Designing a helical minibinder against the flagellar chaperone FliS

The chemical problem at this site was to cover a mixed surface. The helices of FliS, a flagellar secretion chaperone from Bacillota, presented aliphatic and aromatic side chains interspersed with acids and bases. A binder had to bury the nonpolar groups while leaving the charged ones either water or a suitable partner.

The target sequence was: MSITDPYQAYRQNQVQTLSQEKLVLMLYDGALRFCRQGLAAMEKKDYAGANGSLCRAQDILSELMVNLNRDVGEIADNLYKLYDFMYRHLVQANVKKSAVMVQEVMDLLQQLRDTWEEATRIYHSHDYRTRVGMNRQG

The starting binder, with 82 residues and four helices, was: MLSPPSRYIREKLDEIIRLVKEILSMDGEERERGLGRVLSVLVAMLNGPEEAIQKLIEILRRRFRDDEEMMRELREYIRARE

Structure prediction before any mutation:
């Protein structure tokens, strides 16, 4: 009852402009930056530096997978498979010293990031959020 | 011979992209519900709304402490929540 109070709904809508989705997008941006650092290191044949940067990207992928609930549907299962592939692909990129494999992971991450960013932007647009958004404080 | 990601993995990516684009073509209420469902998967790596936010903040703080741009964005996010 109290959570359906119009004032509480207004307050929750204000908080939702700084959403959990933005935090996850920051993780994507960070993983992409670590991949770019790894590529730059590989160009200089600094393979120890590349390994360090790519391991940081792997750590972020692991964080994205740790609590992903695959039971919520096909999208969650697909997303888990994508994160798992990217993690393993970066491991192999390190082993093989392959800039191409890093670039392949970056392409997947970028496409996912762009997809989520568009969805997030539209979902949090003022007209949709104002109309329905009280249950979005997560 | 290095090759692009497997066809199987590209299909998984394409399924997500196609679903989101399909939802974006819907009308207001259907679009809102569809986007809410899809975005809930994106953030489902953590349980509960506040627990999820705190876990994400800590992951970002721990993993990106040397990234000035990221840490600035995170501090702005935290401040806006107060």
């Amino acid at each position: 009852m109290s959570i359906t109070d119009p004032y509480q709904a207004y307050r929750q809508n204000q908080v939702q402009t700084l959403s959990q989705e933005k935090l996850v997008l920051m993780l994507y941006d960070g993983a992409l930056r670590f991949c770019r650092q790894g590529l730059a290191a590989m160009e200089k044949k600094d393979y120890a530096g590349a390994n360090g940067s790519l391991c940081r990207a792997q750590d972020i992928l692991s964080e994205l997978m740790v609590n992903l609930n695959r039971d919520v549907g096909e999208i969650a299962d697909n997303l888990y498979k994508l994160y798992d592939f990217m993690y393993r692909h970066l491991v192999q990129a390190n082993v093989k010293k392959s800039a191409v494999m890093v670039q392949e992971v970056m392409d997947l991450l970028q496409q996912l990031r762009d997809t989520w960013e568009e969805a997030t932007r539209i979902y949090h647009s003022h007209d949709y959020r104002t109309r329905v958004g009280m249950n979005r404080q997560g | 011979m290095l090759s692009p990601p497997s066809r199987y993995i590209r299909e998984k990516l394409d399924e997500i992209i196609r679903l989101v684009k399909e939802i974006l073509s819907m009308d207001g209420e259907e679009r809102e519900r569809g986007l809410g469902r899809v975005l809930s998967v994106l953030v489902a790596m953590l349980n509960g709304p506040e627990e999820a936010i705190q876990k994400l903040i800590e992951i970002l703080r721990r993993r990106f402490r040397d990234d000035e741009e990221m840490m600035r964005e995170l501090r702005e996010y935290i401040r806006a929540r107060e």

All structures and binding effects described here were predicted by computation, and none is an experimental finding. Each variant was built on, and compared with, the best design so far, called the incumbent. Substitutions always refer to the binder.

1. The binder carrying L39I was predicted to bind less well than the incumbent. Leu39, in helix 2, had packed against the target's Glu21, Ala119, Thr120 and Tyr123. Isoleucine lost Ala119 and kept the rest. The two side chains are isomers, so shape was the likely cause: isoleucine branches next to the backbone and may have fitted this surface less closely.

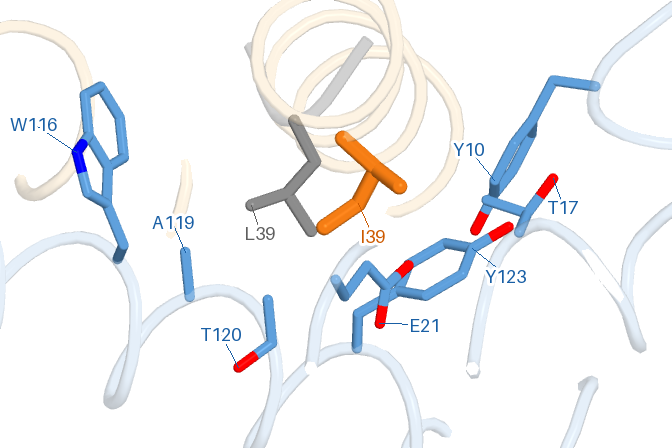
L39I near target Glu21, Ala119, Thr120 and Tyr123, with the old side chain gray, the new one orange and target residues blue. Dashes in these pictures mark polar contacts in a single prediction; a bond that most other predictions lack is treated as absent in the text.

2. L35K was likely a large setback. Leu35, a turn earlier in helix 2, had covered the target's Ala119, Ile122 and Tyr123. Lysine reached only Tyr123, and binder Leu39 also lost much of its packing. A charged side chain is costly to remove from water, which probably made it a poor cover for this nonpolar patch.

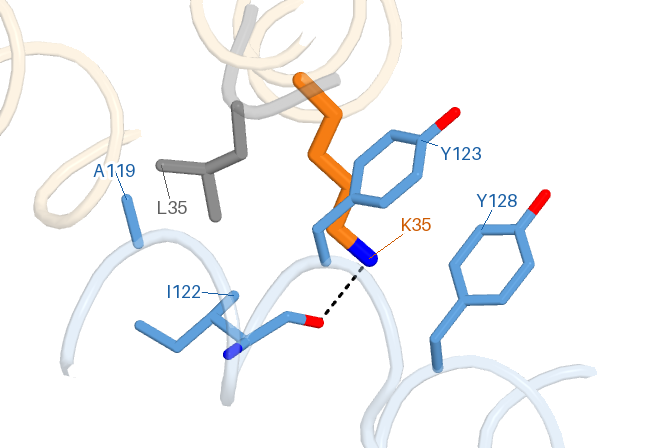
L35K near target Ala119, Ile122 and Tyr123.

3. Once Y8R was in the sequence, predicted affinity was about unchanged. Tyr8, in helix 1, had formed a hydrogen bond with the target's Lys81, whereas arginine found no lasting partner. The bond apparently contributed little, as is common where water can substitute. The starting design remained the incumbent.

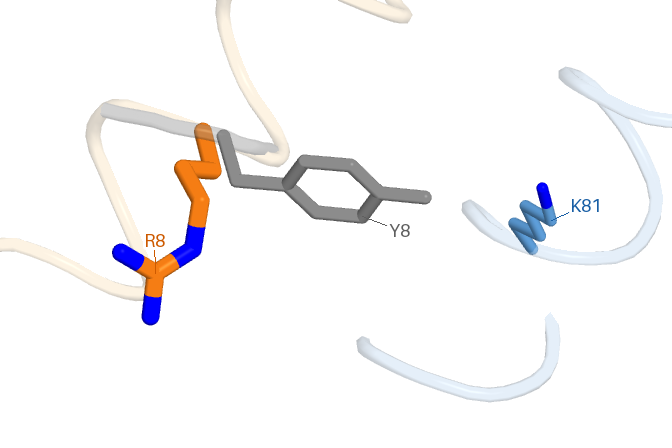
Y8R near target Lys81.

4. Carrying L42M + L56F, the modelled complex appeared about as stable as the incumbent's. In helix 2, methionine kept Leu42's contacts with target Val24 and Trp116 and added Glu21 and Leu25. In helix 3, position 56 traded target Leu23 for Leu27 and Glu63. Both positions stayed hydrophobic, but the broader contact brought no net gain, and the pair was not kept.

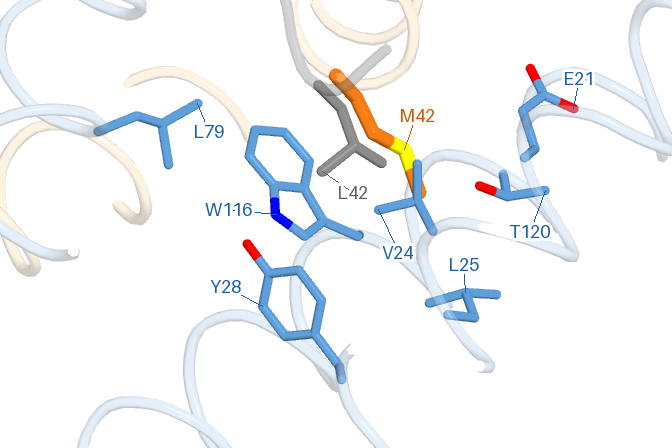
L42M near target Glu21, Val24, Leu25 and Trp116.

5. The binder carrying M70W + R81L roughly matched the incumbent in predicted binding. Both positions lay in helix 4. Tryptophan extended Met70's packing on target Met26 to Gly30 and Arg33, while Leu81 merely grazed target Ser19, where arginine had made no stable contact. Binder Leu60 meanwhile lost target Met26, so packing may simply have been redistributed. Neither substitution was retained.

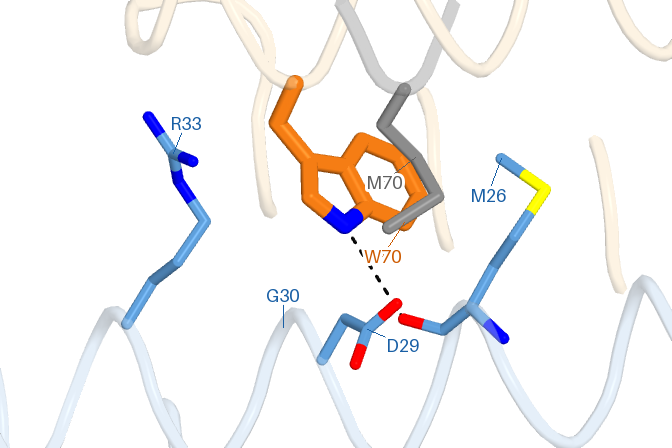
M70W near target Met26, Gly30 and Arg33.

6. L39F + A52V was likely a wash. Phenylalanine preserved Leu39's contacts with target Glu21, Ala119, Thr120 and Tyr123, and position 52 in helix 3 only brushed target Gln20 with either side chain. Binder Leu35, however, lost target Ala119 and Ile122. The ring seemed to fit, perhaps at its neighbour's expense, and the incumbent stood.

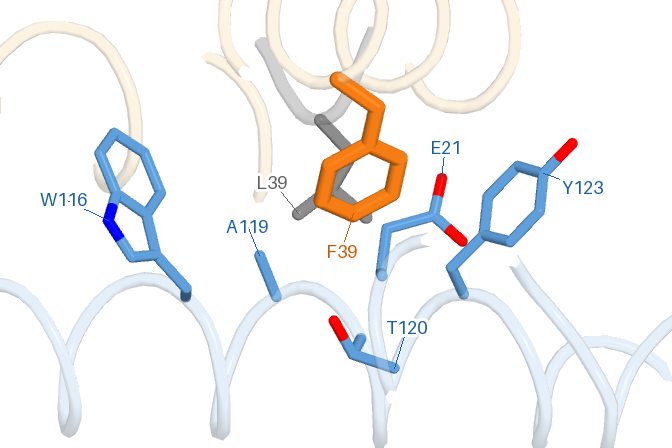
L39F near target Glu21, Ala119, Thr120 and Tyr123.

7. With I17Y + F64E in the sequence, predicted affinity was lower. Position 17, in helix 1, made only glancing contact before and after. Phe64, in helix 3, had packed on target Gly30, Phe34 and Ile60, but glutamate left that patch and just skimmed Gln37. Binder Arg63 also lost its salt bridge to target Asp59. Uncovering nonpolar surface was a plausible cause, although the paired substitutions could not be separated.

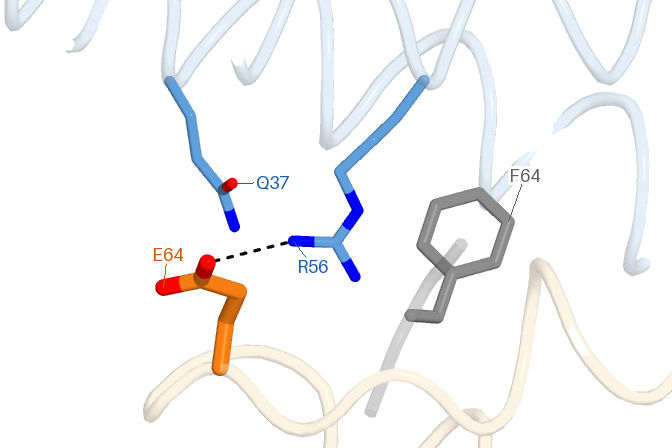
F64E near target Gln37 and Arg56, with the old binder superimposed on the new pose.

8. Carrying F64L, the modelled complex appeared more stable than the incumbent's. Leucine kept the contacts with target Gly30 and Phe34 but lost Ile60, and nothing was gained elsewhere. The contacts therefore did not explain the improvement. A smaller side chain that remained hydrophobic may have settled against the target helix with less strain. This variant became the incumbent.

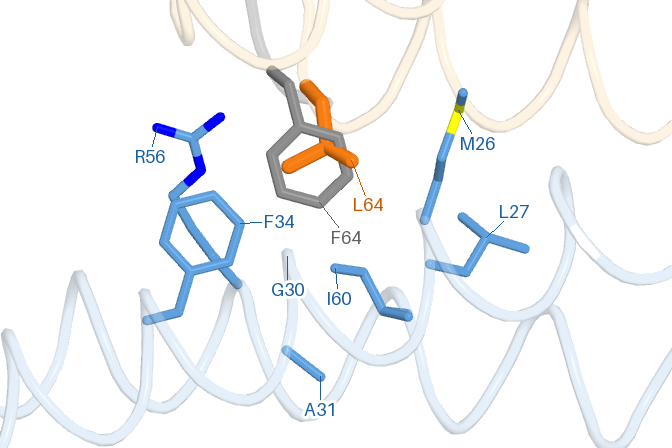
F64L near target Gly30, Phe34 and Ile60.

9. The binder carrying L60S was predicted to fall far short of the incumbent. Leu60, in helix 3, had lain against the target's Leu23, Met26 and Leu27. Serine held none of them, and the binder shifted on the target. Small and polar, serine could not fill the same space, which suggested that Leu60 anchored this helix through hydrophobic packing.

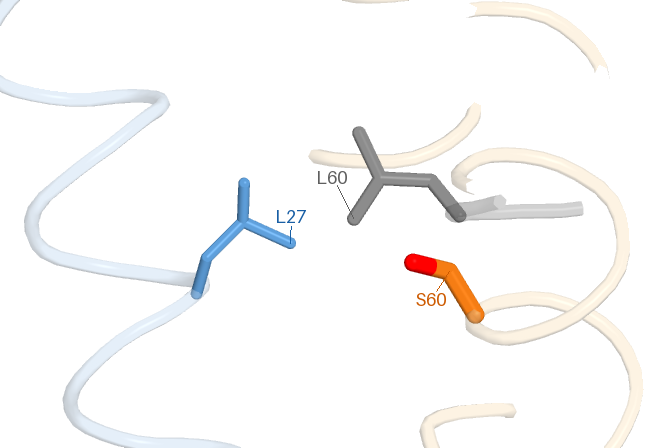
L60S near target Leu27, with the old binder superimposed on the new pose.

10. I9M was likely a setback. Ile9, in helix 1, had packed on target Phe85 and Leu108. Methionine kept Phe85 but exchanged Leu108 for Lys81 and Leu82, and binder Tyr8 lost its hydrogen bond. That bond had seemed dispensable in variant 3, so the cause may instead have been a looser fit of the flexible chain compared with compact isoleucine.

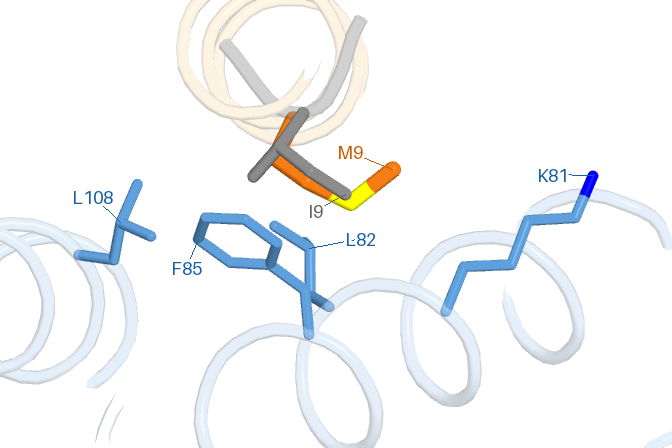
I9M near target Lys81, Leu82, Phe85 and Leu108.

11. Once E32R + A44I was in the sequence, predicted affinity was higher. In helix 2, Glu32 had packed on target Tyr123 and Tyr128, while arginine lay against Tyr123 and His126, the kind of ring surface that suits its flat guanidinium group. In the following loop, Ala44 had touched target Val72 and made a backbone hydrogen bond with Asn69. Isoleucine instead packed on Asn67, with a backbone hydrogen bond to Gln20. Either substitution could have produced the gain, and both joined F64L in the new incumbent.

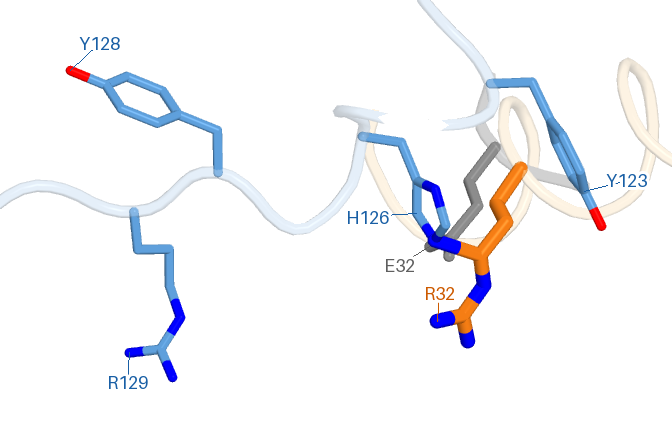
E32R near target Tyr123, His126 and Tyr128.

12. Carrying I44G, the modelled complex appeared about as stable as the incumbent's. Glycine gave up the hydrogen bond to target Gln20 and only brushed Asn67, Leu68 and Asn69. The isoleucine side chain thus seemed unnecessary. This hinted that Arg32 mattered more in the preceding gain, but did not prove it, since Arg32 was never tested with the original alanine. Ile44 stayed.

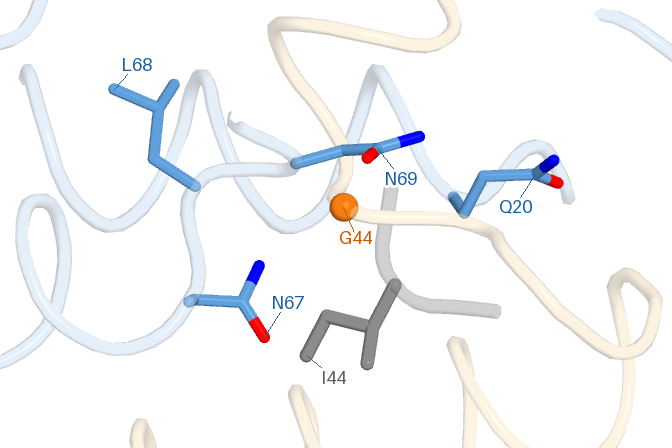
I44G near target Gln20, Asn67, Leu68 and Asn69.

13. The binder carrying V20A was predicted to bind far more weakly than the incumbent. Val20, in helix 1, had packed on the target's Thr115, which alanine scarcely reached. Distant contacts also went, including that of binder Pro5 with target Glu104. Removing two methyl groups may have left a gap and changed how the helix sat, so a modest contact could still have been important.

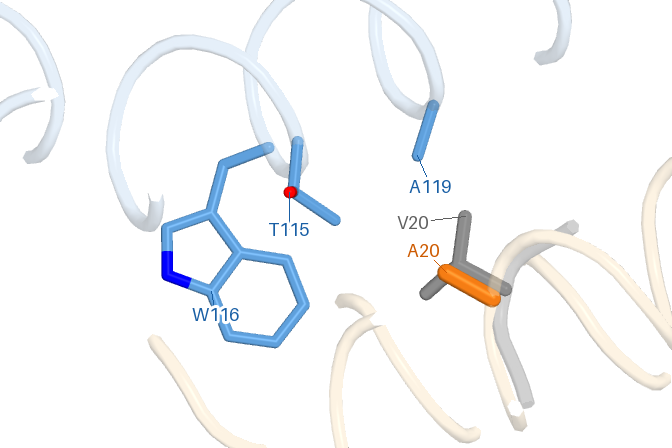
V20A near target Thr115, Trp116 and Ala119.

14. D66K was likely a large setback. Asp66, in the loop after helix 3, had formed a salt bridge with the target's Arg56, and lysine hardly touched that residue. The same bridge had disappeared in variant 12 without a net penalty, so its loss alone was an incomplete explanation. Placing a positive charge beside the arginine probably added repulsion.

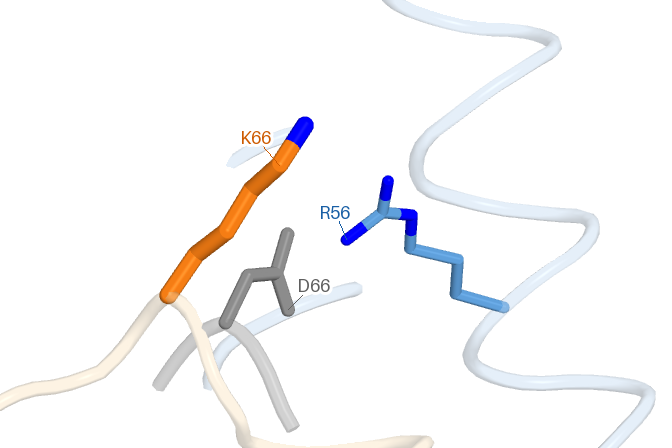
D66K near target Arg56.

15. With V43T + R62Y in the sequence, predicted affinity was about unchanged. Threonine, similar in shape to valine, preserved the loop's packing on target Gln20. Tyrosine in helix 3 gave up Arg62's salt bridge with target Glu63 and found no replacement. That bridge may have been expendable because binder Arg63 also paired with Glu63, though compensation between the substitutions remained possible. The incumbent was retained.

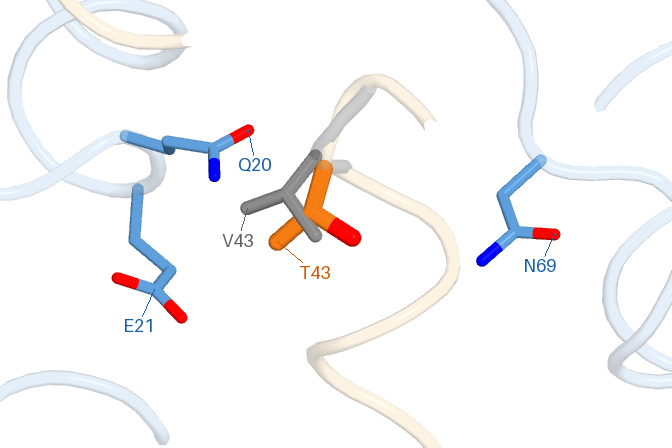
V43T near target Gln20, Glu21 and Asn69.

16. Carrying L39Q + L42I, the modelled complex appeared far less stable than the incumbent's. Glutamine gained a hydrogen bond to target Glu21 and kept Tyr123, but lost Ala119, as isoleucine had in variant 1. Ile42 kept target Val24 and Trp116 and added Glu21, while binder Val38 and Val41 lost packing on target Ile75 and Leu79. Either the polar amide or the new branching could have disturbed helix 2, and the added hydrogen bond did not compensate.

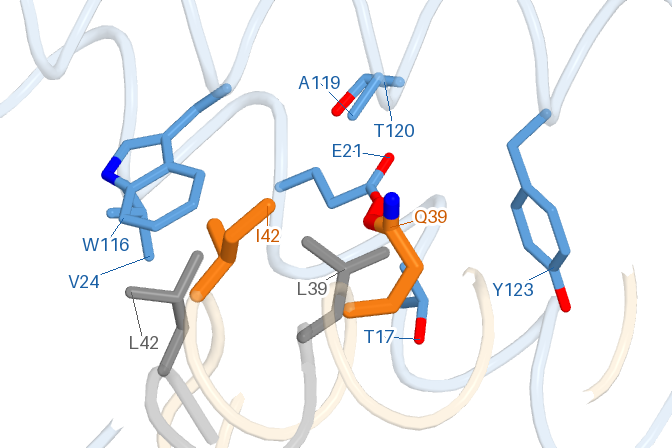
L39Q + L42I near target Glu21, Val24, Trp116, Ala119 and Tyr123.

17. The binder carrying L35F was predicted to bind much less well than the incumbent. Phenylalanine kept Leu35's contacts with target Ala119 and Tyr123 but lost Ile122, and binder Val41 lost target Trp116. Since both lysine and phenylalanine fared badly here, hydrophobicity alone seemed insufficient. The position probably also needed the size and shape of leucine.

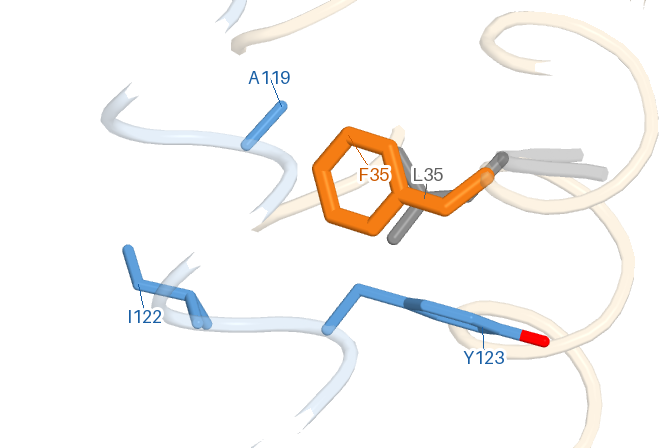
L35F near target Ala119, Ile122 and Tyr123.

The best design overall was variant 11, which carried E32R + A44I + F64L. It was predicted to bind far better than the starting design, and its interface was modelled with confidence.

Its sequence was: MLSPPSRYIREKLDEIIRLVKEILSMDGEERRRGLGRVLSVLVIMLNGPEEAIQKLIEILRRRLRDDEEMMRELREYIRARE

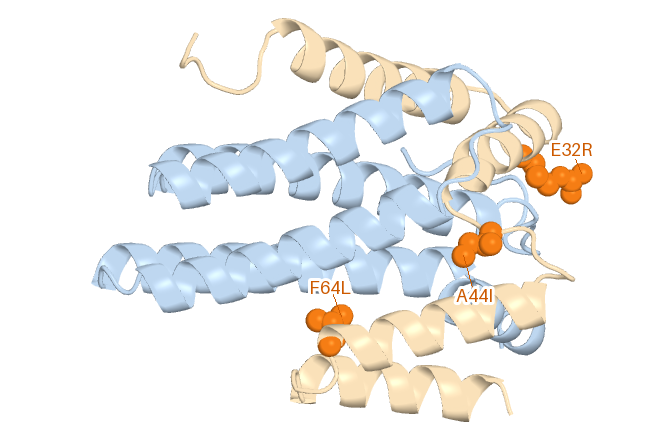
The final complex, with the target pale blue, the binder pale orange and the side chains that differ from the start as orange spheres.

For this target, the predictions favored closely fitted aliphatic side chains along three binder helices. Helix 1 did best with Ile9 against target Phe85 and Val20 against target Thr115. Helix 2 favored Leu35 and Leu39 over target Ala119 and Tyr123, with Leu35 also covering Ile122, although an aromatic ring appeared tolerable at 39. Helix 3 relied on Leu60 against target Leu23, Met26 and Leu27, and preferred leucine to phenylalanine at 64, beside target Gly30 and Phe34. Binder Leu13 and Ile16 also packed on the target but were never varied.

Around these patches, the predictions favored an acid at binder position 66, facing target Arg56, and more tentatively arginine at 32, beside target Tyr123 and His126. Binder positions 8 and 44 were more forgiving, as were 43 and 62 when changed together. The changes to avoid were polar or charged groups on the nonpolar patches, smaller side chains at 20 or 60, an aromatic ring at 35, branching next to the backbone at 39, and a positive charge at 66.